Changes to a minibinder against a secreted Granulibacter protein

The target was a secreted protein from Granulibacter bethesdensis, or possibly one domain of it.

Target sequence: MTLTRHVLPAFVAGLFSIGVAQAADAPSAIPAPTADMKAVRLAAANQLGVLEYCQSRGDISAETLDIQRKIIAMLPPPADAGEAAAEQTGKGGTVSMGGQTISIEDAAKRQQTTPTALCKQMETMLKQNMAQMNSQMNGLKK

Starting binder sequence: MKKLKKKIKKRIEKKMEETKEYDPEFAEIIRRVVDEYLEKVDDGPDDDLEEKLMEIFPIAMILFWLIKWFYFLFNPNN

Predicted starting complex, target first:
Amino acid sequence: MTLTRHVLPAFVAGLFSIGVAQAADAPSAIPAPTADMKAVRLAAANQLGVLEYCQSRGDISAETLDIQRKIIAMLPPPADAGEAAAEQTGKGGTVSMGGQTISIEDAAKRQQTTPTALCKQMETMLKQNMAQMNSQMNGLKK
Amino acid sequence: MKKLKKKIKKRIEKKMEETKEYDPEFAEIIRRVVDEYLEKVDDGPDDDLEEKLMEIFPIAMILFWLIKWFYFLFNPNN
């Protein structure tokens, strides 16, 4: 039952005094992620969302999404709180990197191609990248 | 261990040169991330040094793929 309206002020009053009381709450021994790693994680999450958009169109296989999920899992922890939103942006067909955005439809138009062809090219690039990773890792051990 | 670190750095530098004209600002972000990770390996315990170094290369490859991926999508003549 959601009948209570304007009873909200009393419970949020703590927002004005939060910064005074919590200064010594958790001194961290672990270095915080850099802003640069945050940008990388957001870009990788957006890429997953864009691949999900392509899969929802029927242009690529669901197994391709698992490749990108494995790639994100290779990145150093912790995850960034903004990753869910970046992924959701990609699910809507929007590519986002460092404050720049373009829709898949507009990217395809710029390249004088179709969203289907662009999605398939992205799938091919991802699969080739994984094959190159395995080859390069093997060469480092020799 | 110094030999493996050199091999990793050489391959990373080659990739940086290949992707420099795509997006120099994002390429610099990737360089800083890789350099910071390498410094943490140098400052850490020596017990798993080889294993830690072998973790750096796939991370660097993923970063270069992100540059290539976004450059491909943002540029009209690809």
């Amino acid at each position: 039952m959601t009948l209570t309206r304007h009873v909200l002020p009393a419970f949020v009053a703590g927002l004005f005094s939060i910064g005074v009381a919590q200064a010594a709450d958790a001194p961290s021994a672990i270095p915080a992620p850099t802003a640069d790693m945050k940008a990388v994680r957001l870009a990788a999450a957006n890429q997953l969302g864009v691949l999900e958009y392509c899969q929802s169109r029927g242009d690529i296989s669901a197994e391709t999404l698992d490749i990108q999920r494995k790639i994100i899992a290779m990145l150093p922890p912790p995850a960034d709180a903004g990753e869910a939103a970046a992924e959701q942006t990609g699910k809507g067909g929007t590519v986002s990197m460092g404050g720049q955005t373009i829709s898949i439809e507009d990217a395809a138009k710029r390249q004088q191609t179709t969203p289907t062809a662009l999605c398939k090219q992205m799938e091919t690039m991802l699969k080739q990248n994984m094959a190159q990773m395995n080859s390069q890792m093997n060469g480092l051990k020799k | 261990m110094k030999k493996l670190k050199k091999k990793i750095k050489k391959r990373i530098e080659k990739k940086m040169e290949e992707t420099k004209e795509y997006d120099p600002e994002f390429a610099e972000i990737i360089r800083r991330v890789v350099d910071e990770y390498l410094e943490k390996v140098d400052d850490g315990p020596d017990d798993d040094l080889e294993e830690k170094l072998m973790e750096i290369f796939p991370i660097a490859m993923i970063l270069f793929w992100l540059i290539k991926w976004f450059y491909f999508l943002f540029n009209p003549n690809n």

All structures and outcomes were computed, with each change's effect inferred from a predicted complex and never measured.

The first candidate changed the binder's D to R at position 23, F to L at 57, I to V at 59 and I to L at 62, and was predicted to bind more weakly than the start. In the binder's third helix, F57 had rested on target Q136, M137 and L140, and I62 on I71, M74, L75 and M133. No reliable complex emerged, leaving the cause uncertain.

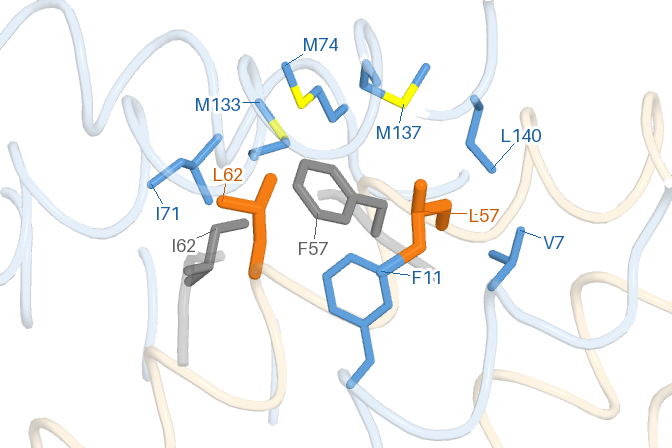
Binder changes I62L and F57L near target I71, M74, M137 and L140, with old side chains gray, new ones orange and target residues blue. These views use one predicted model apiece and draw its polar contacts as dashes; some don't hold up in repeat predictions, and the text doesn't count them.

Changing K to S at position 7, I to A at 62 and L to F at 66 was predicted to impair binding. A62 only grazed the hydrophobic patch that isoleucine had filled, and F66 lay against target Q47 instead of A44. The binder shifted, and its L4 and I8 left target L140.

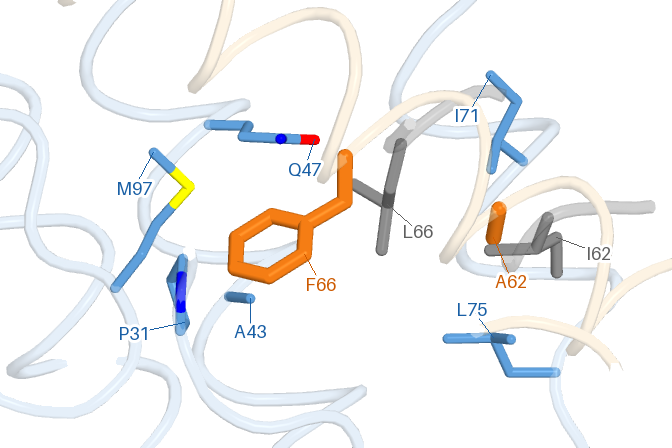
L66F and I62A near target Q47, I71 and L75, with the old binder superimposed on the new pose.

With I to L at position 59, I to Y at 62 and L to N at 66, the binder was predicted to bind far worse. Its placement became uncertain. Tyrosine's bulk and asparagine's polarity may have suited the nonpolar surface around target I71 and A44 poorly.

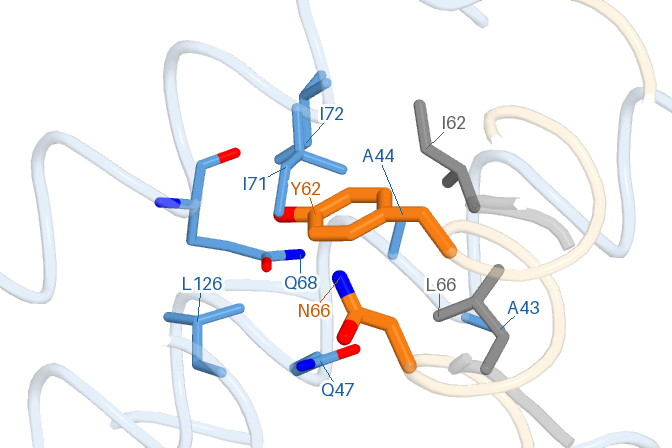
I62Y and L66N near target A44, Q47 and I71, with the variant superimposed on the earlier pose.

The next candidate carried I to V at position 29, V to I at 33, W to I at 69 and L to V at 73, and was predicted to bind more tightly. In the second helix, V29 stayed on target D36, which I33 now also reached. I69 kept target Q47 and M122 and traded V50 for M125, while V73 left L118 but gained a backbone hydrogen bond to Q111. Smaller branched side chains may have seated the third helix better. All four changes were kept in the best design so far.

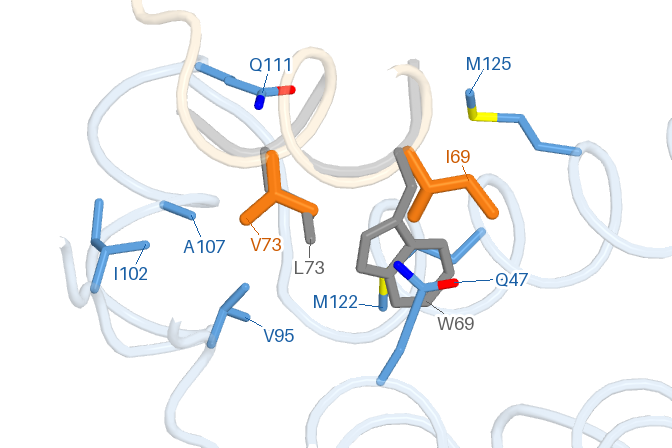
L73V and W69I among target Q47, V95, Q111, M122 and M125.

Binding was predicted to be much weaker after L to F at position 4, F to V at 26 and V to M at 73. M73 reached target I104 and L118 but lost the Q111 hydrogen bond, and V26 no longer touched A39, V40 or M97. The binder shifted, loosening its second helix, so the longer side chain may have acted as a wedge.

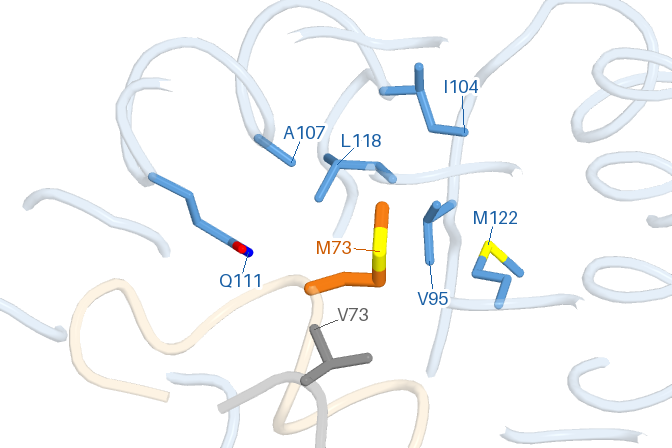
V73M near target V95, I104, Q111 and L118, with the old binder superimposed on the new pose.

Replacing R with Y at position 11, R with M at 32 and F with G at 74 was predicted to impair binding severely. The salt bridge from binder R32 to target D36 disappeared, as did the packing of F74 on the target strands at V95 and Q100 to I102. The binder adopted a different pose, obscuring which loss mattered.

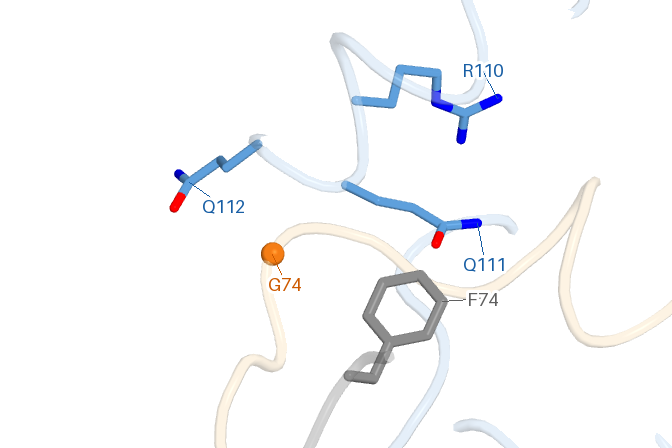
F74G near target R110, Q111 and Q112, with the old binder superimposed on the new pose.

A candidate with L to K at position 4, M to I at 54, I to V at 69 and F to Y at 72 was predicted to bind far worse. No dependable pose was found. Binder M54 had covered target M137, L140 and K141, and F72 had lain against L118 and M122, where an added hydroxyl might lack a partner.

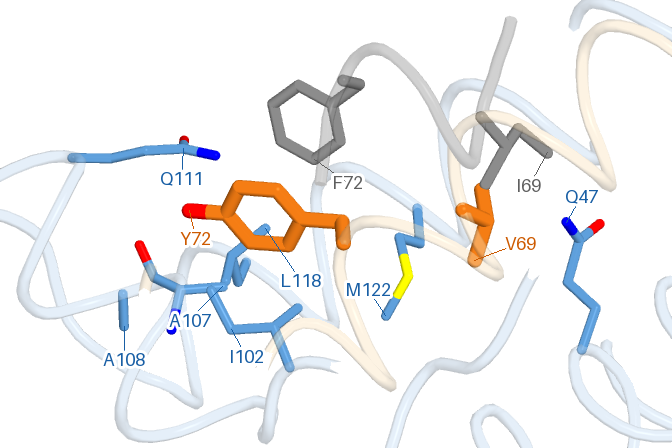
F72Y and I69V near target Q47, L118 and M122, with the variant superimposed on the earlier pose.

Changing F to N at position 26, F to I at 57 and P to M at 58 left predicted binding about the same, and the changes were not kept. N26 lost steady contact, but I57 still covered target M137 and L140, and M58 touched M74 and M133. Neither aromatic ring appeared essential in this combination.

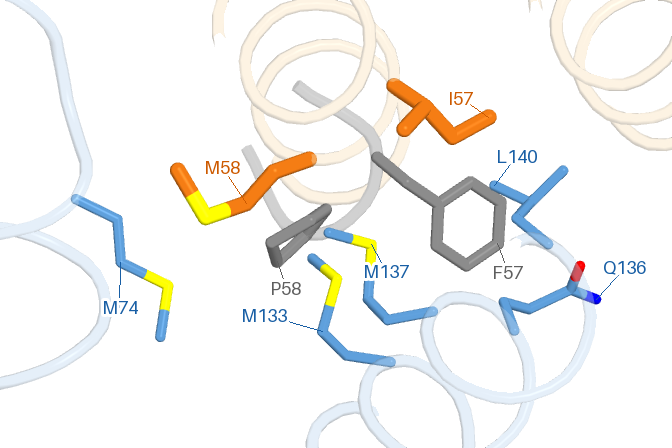
P58M and F57I beside target M74, M133, M137 and L140.

The combination of D to Q at position 23, F to L at 57 and I to S at 69 was predicted to bind much more weakly. Q23, in a binder loop, hydrogen-bonded to target Q100, and S69 to N129, but the packing on target M122 and M125 was gone and the binder shifted. The new polar contacts apparently did not make up for lost hydrophobic ones.

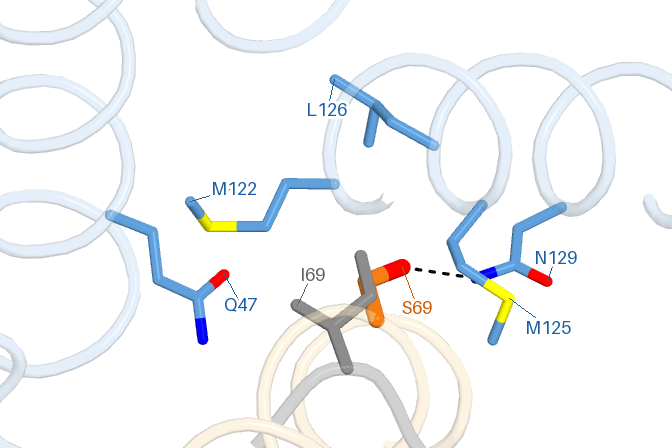
I69S near target M122, M125 and N129.

Next came R to F at position 32, L to Q at 66, I to D at 69 and F to N at 72, which were predicted to impair binding greatly. The binder could not be placed reliably. The set removed the salt bridge to target D36 and turned three packing side chains polar, probably a costly exchange beside target M122 and M125.

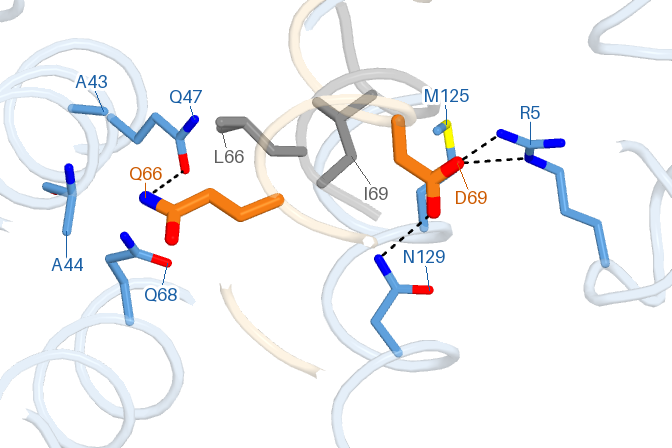
L66Q and I69D near target A44, Q47 and M125.

Predicted binding was far worse with V to K at position 29, M to L at 54 and F to E at 74. These binder positions had touched target D36, the M137 patch and the strands around V95, respectively. Without a trustworthy pose, the contacts offered no explanation.

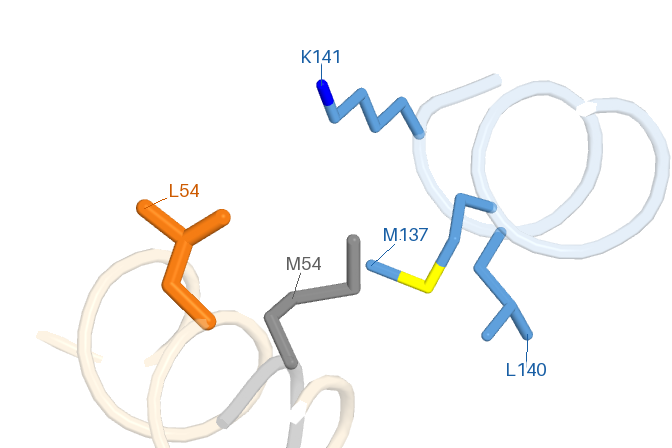
M54L near target M137, L140 and K141, with the variant superimposed on the earlier pose.

Changing K to R at position 7, E to Y at 36 and P to E at 58 was predicted to improve binding. R7, in the first helix, added a hydrogen bond to the backbone of target L140. Binder Y36 spread across the target loop from I30 to P33, where glutamate had touched only P33, and aromatic rings generally pack well on prolines. E58 stayed on target M133 and M137 and may have steadied the helix relative to proline. The three changes entered the best design so far together.

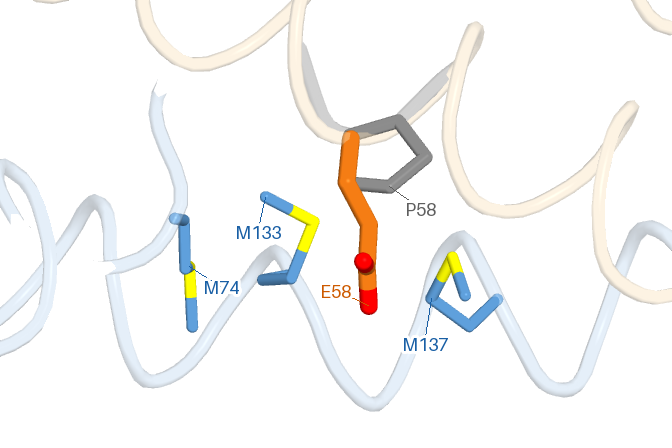
P58E beside target M74, M133 and M137.

The binder was predicted to bind much more weakly after Y to E at position 36, F to T at 57 and E to D at 58. Its E36 lost hold of the target loop, T57 left Q136 and the shorter D58 left M133. This fitted a role for the tyrosine, though threonine and aspartate also form helices less readily.

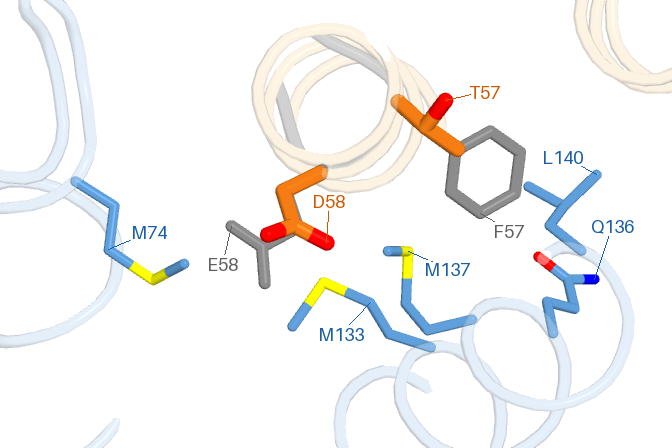
E58D and F57T near target M133, Q136, M137 and L140.

A candidate with V to T at position 29, E to A at 39 and F to A at 74 was predicted to bind about equally well and was set aside. T29 stayed on target D36, while A39 only brushed I30. A74 gave up most contact with the target strands, suggesting that the ring there was dispensable.

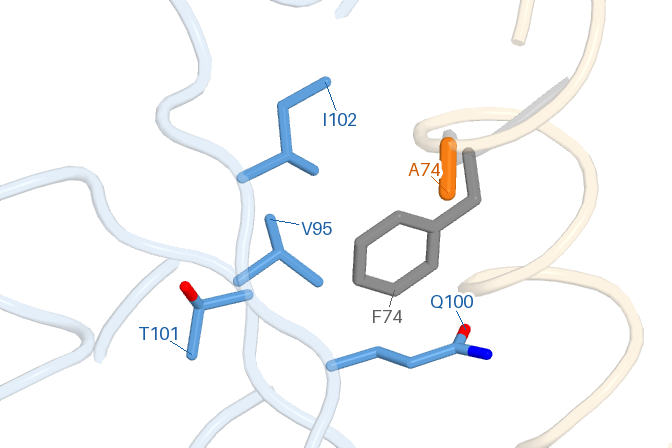
F74A beside target V95, Q100, T101 and I102.

With W to I at position 65, K to R at 68 and F to E at 74, the binder was predicted to bind better. I65 kept target N129 and exchanged M133 for M130, while binder I62 now reached L75 and M133, perhaps using room freed by tryptophan. R68 lay along target M125. E74 retained only the backbone hydrogen bond to target R110, whose positive charge might also suit it. Since E74 had appeared in a much poorer candidate too, the accompanying changes evidently mattered. All three were carried into the best design so far.

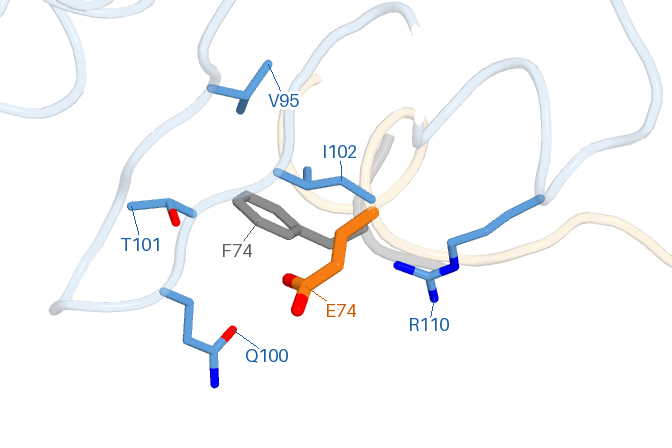
F74E near target V95, Q100, I102 and R110.

Predicted binding was essentially unchanged by D to K at position 43, M to S at 61 and P to G at 76, and these were not retained. K43 skimmed target P27 to A29, S61 still touched M133, and G76 left R110. These positions seemed peripheral.

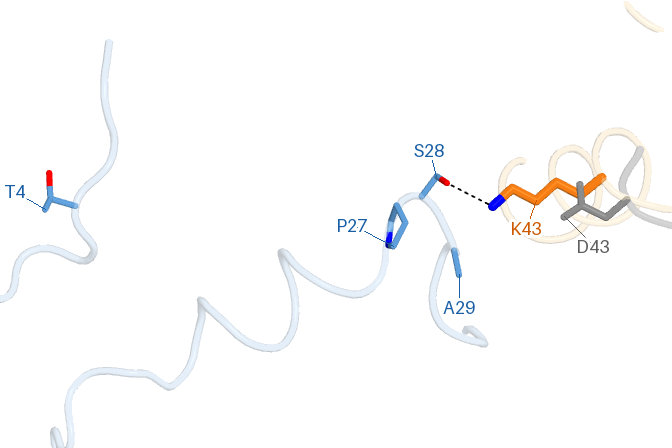
D43K near target P27, S28 and A29.

Changing R to K at position 7, I to A at 62 and L to R at 66 was predicted to impair binding strongly. K7 lost the hydrogen bond to target L140, A62 kept only M74, and R66 left A44. Binder F72 and V73 also lost some packing, suggesting that a cavity and a nearby charge had unsettled the helix.

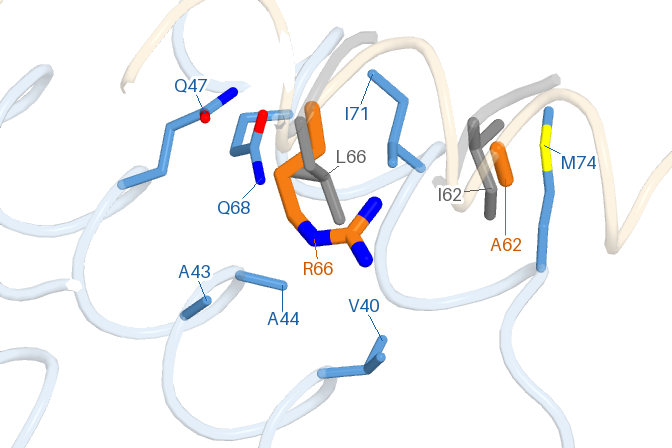
L66R and I62A near target A44, Q47, I71 and M74.

A candidate with R to P at position 7, I to L at 33, Y to F at 37 and D to M at 42 was predicted to bind far more weakly. No convincing complex formed. Proline could not make arginine's hydrogen bond to target L140 and may have disrupted the first helix. Binder I33 had also packed on target P33, D36 and M37, and Y37 on P76.

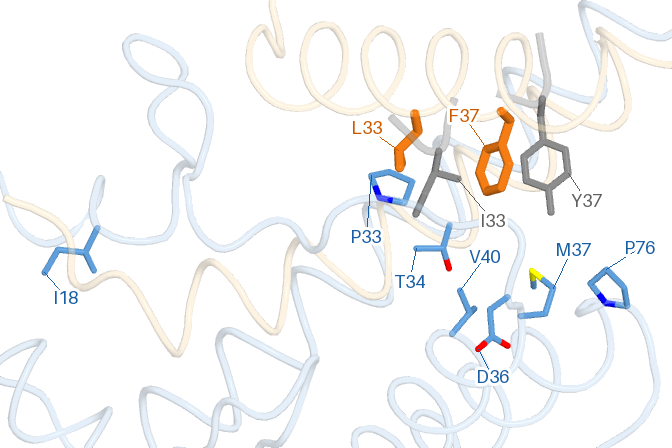
I33L and Y37F near target P33, D36, M37 and P76.

The best design overall was predicted to bind far more tightly than the start, with a confidently modelled interface. It carried R7, V29, I33, Y36, E58, I65, R68, I69, V73 and E74.

Final binder sequence: MKKLKKRIKKRIEKKMEETKEYDPEFAEVIRRIVDYYLEKVDDGPDDDLEEKLMEIFEIAMILFILIRIFYFVENPNN

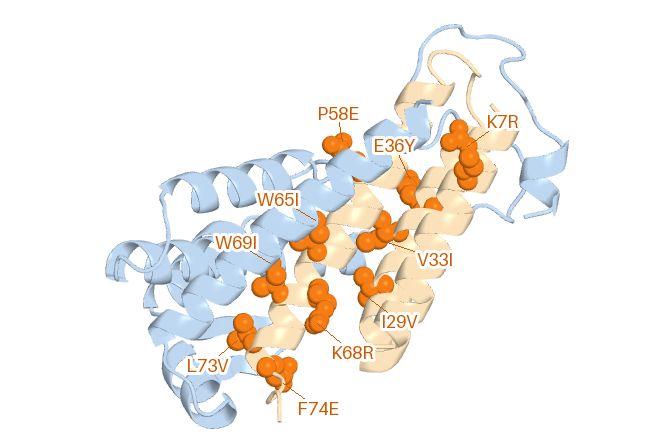
The whole final complex, with the target pale blue, the binder pale orange and side chains that differ from the start as orange spheres.

Because changes always came in groups, the preferences at single positions remained inferences. The predictions favored a hydrophobic face on the binder's third helix: M54 on target M137 and L140, I62 on I71, M74, L75 and M133, L66 on A44, and I69, F72 and V73 around M122. Branched aliphatic side chains were favored at binder positions 65, 69 and 73. Around this core, the predictions favored binder R7 and R11 hydrogen-bonding near the target's C-terminus, R32 paired with target D36, and an aromatic residue at 36 on the target's proline-containing loop. Binder positions 26, 43, 61, 74 and 76 tolerated some substitutions. The predictions argued against replacing binder I62, polar or charged side chains at 66, 69 and 72, methionine at 73 and proline at 7.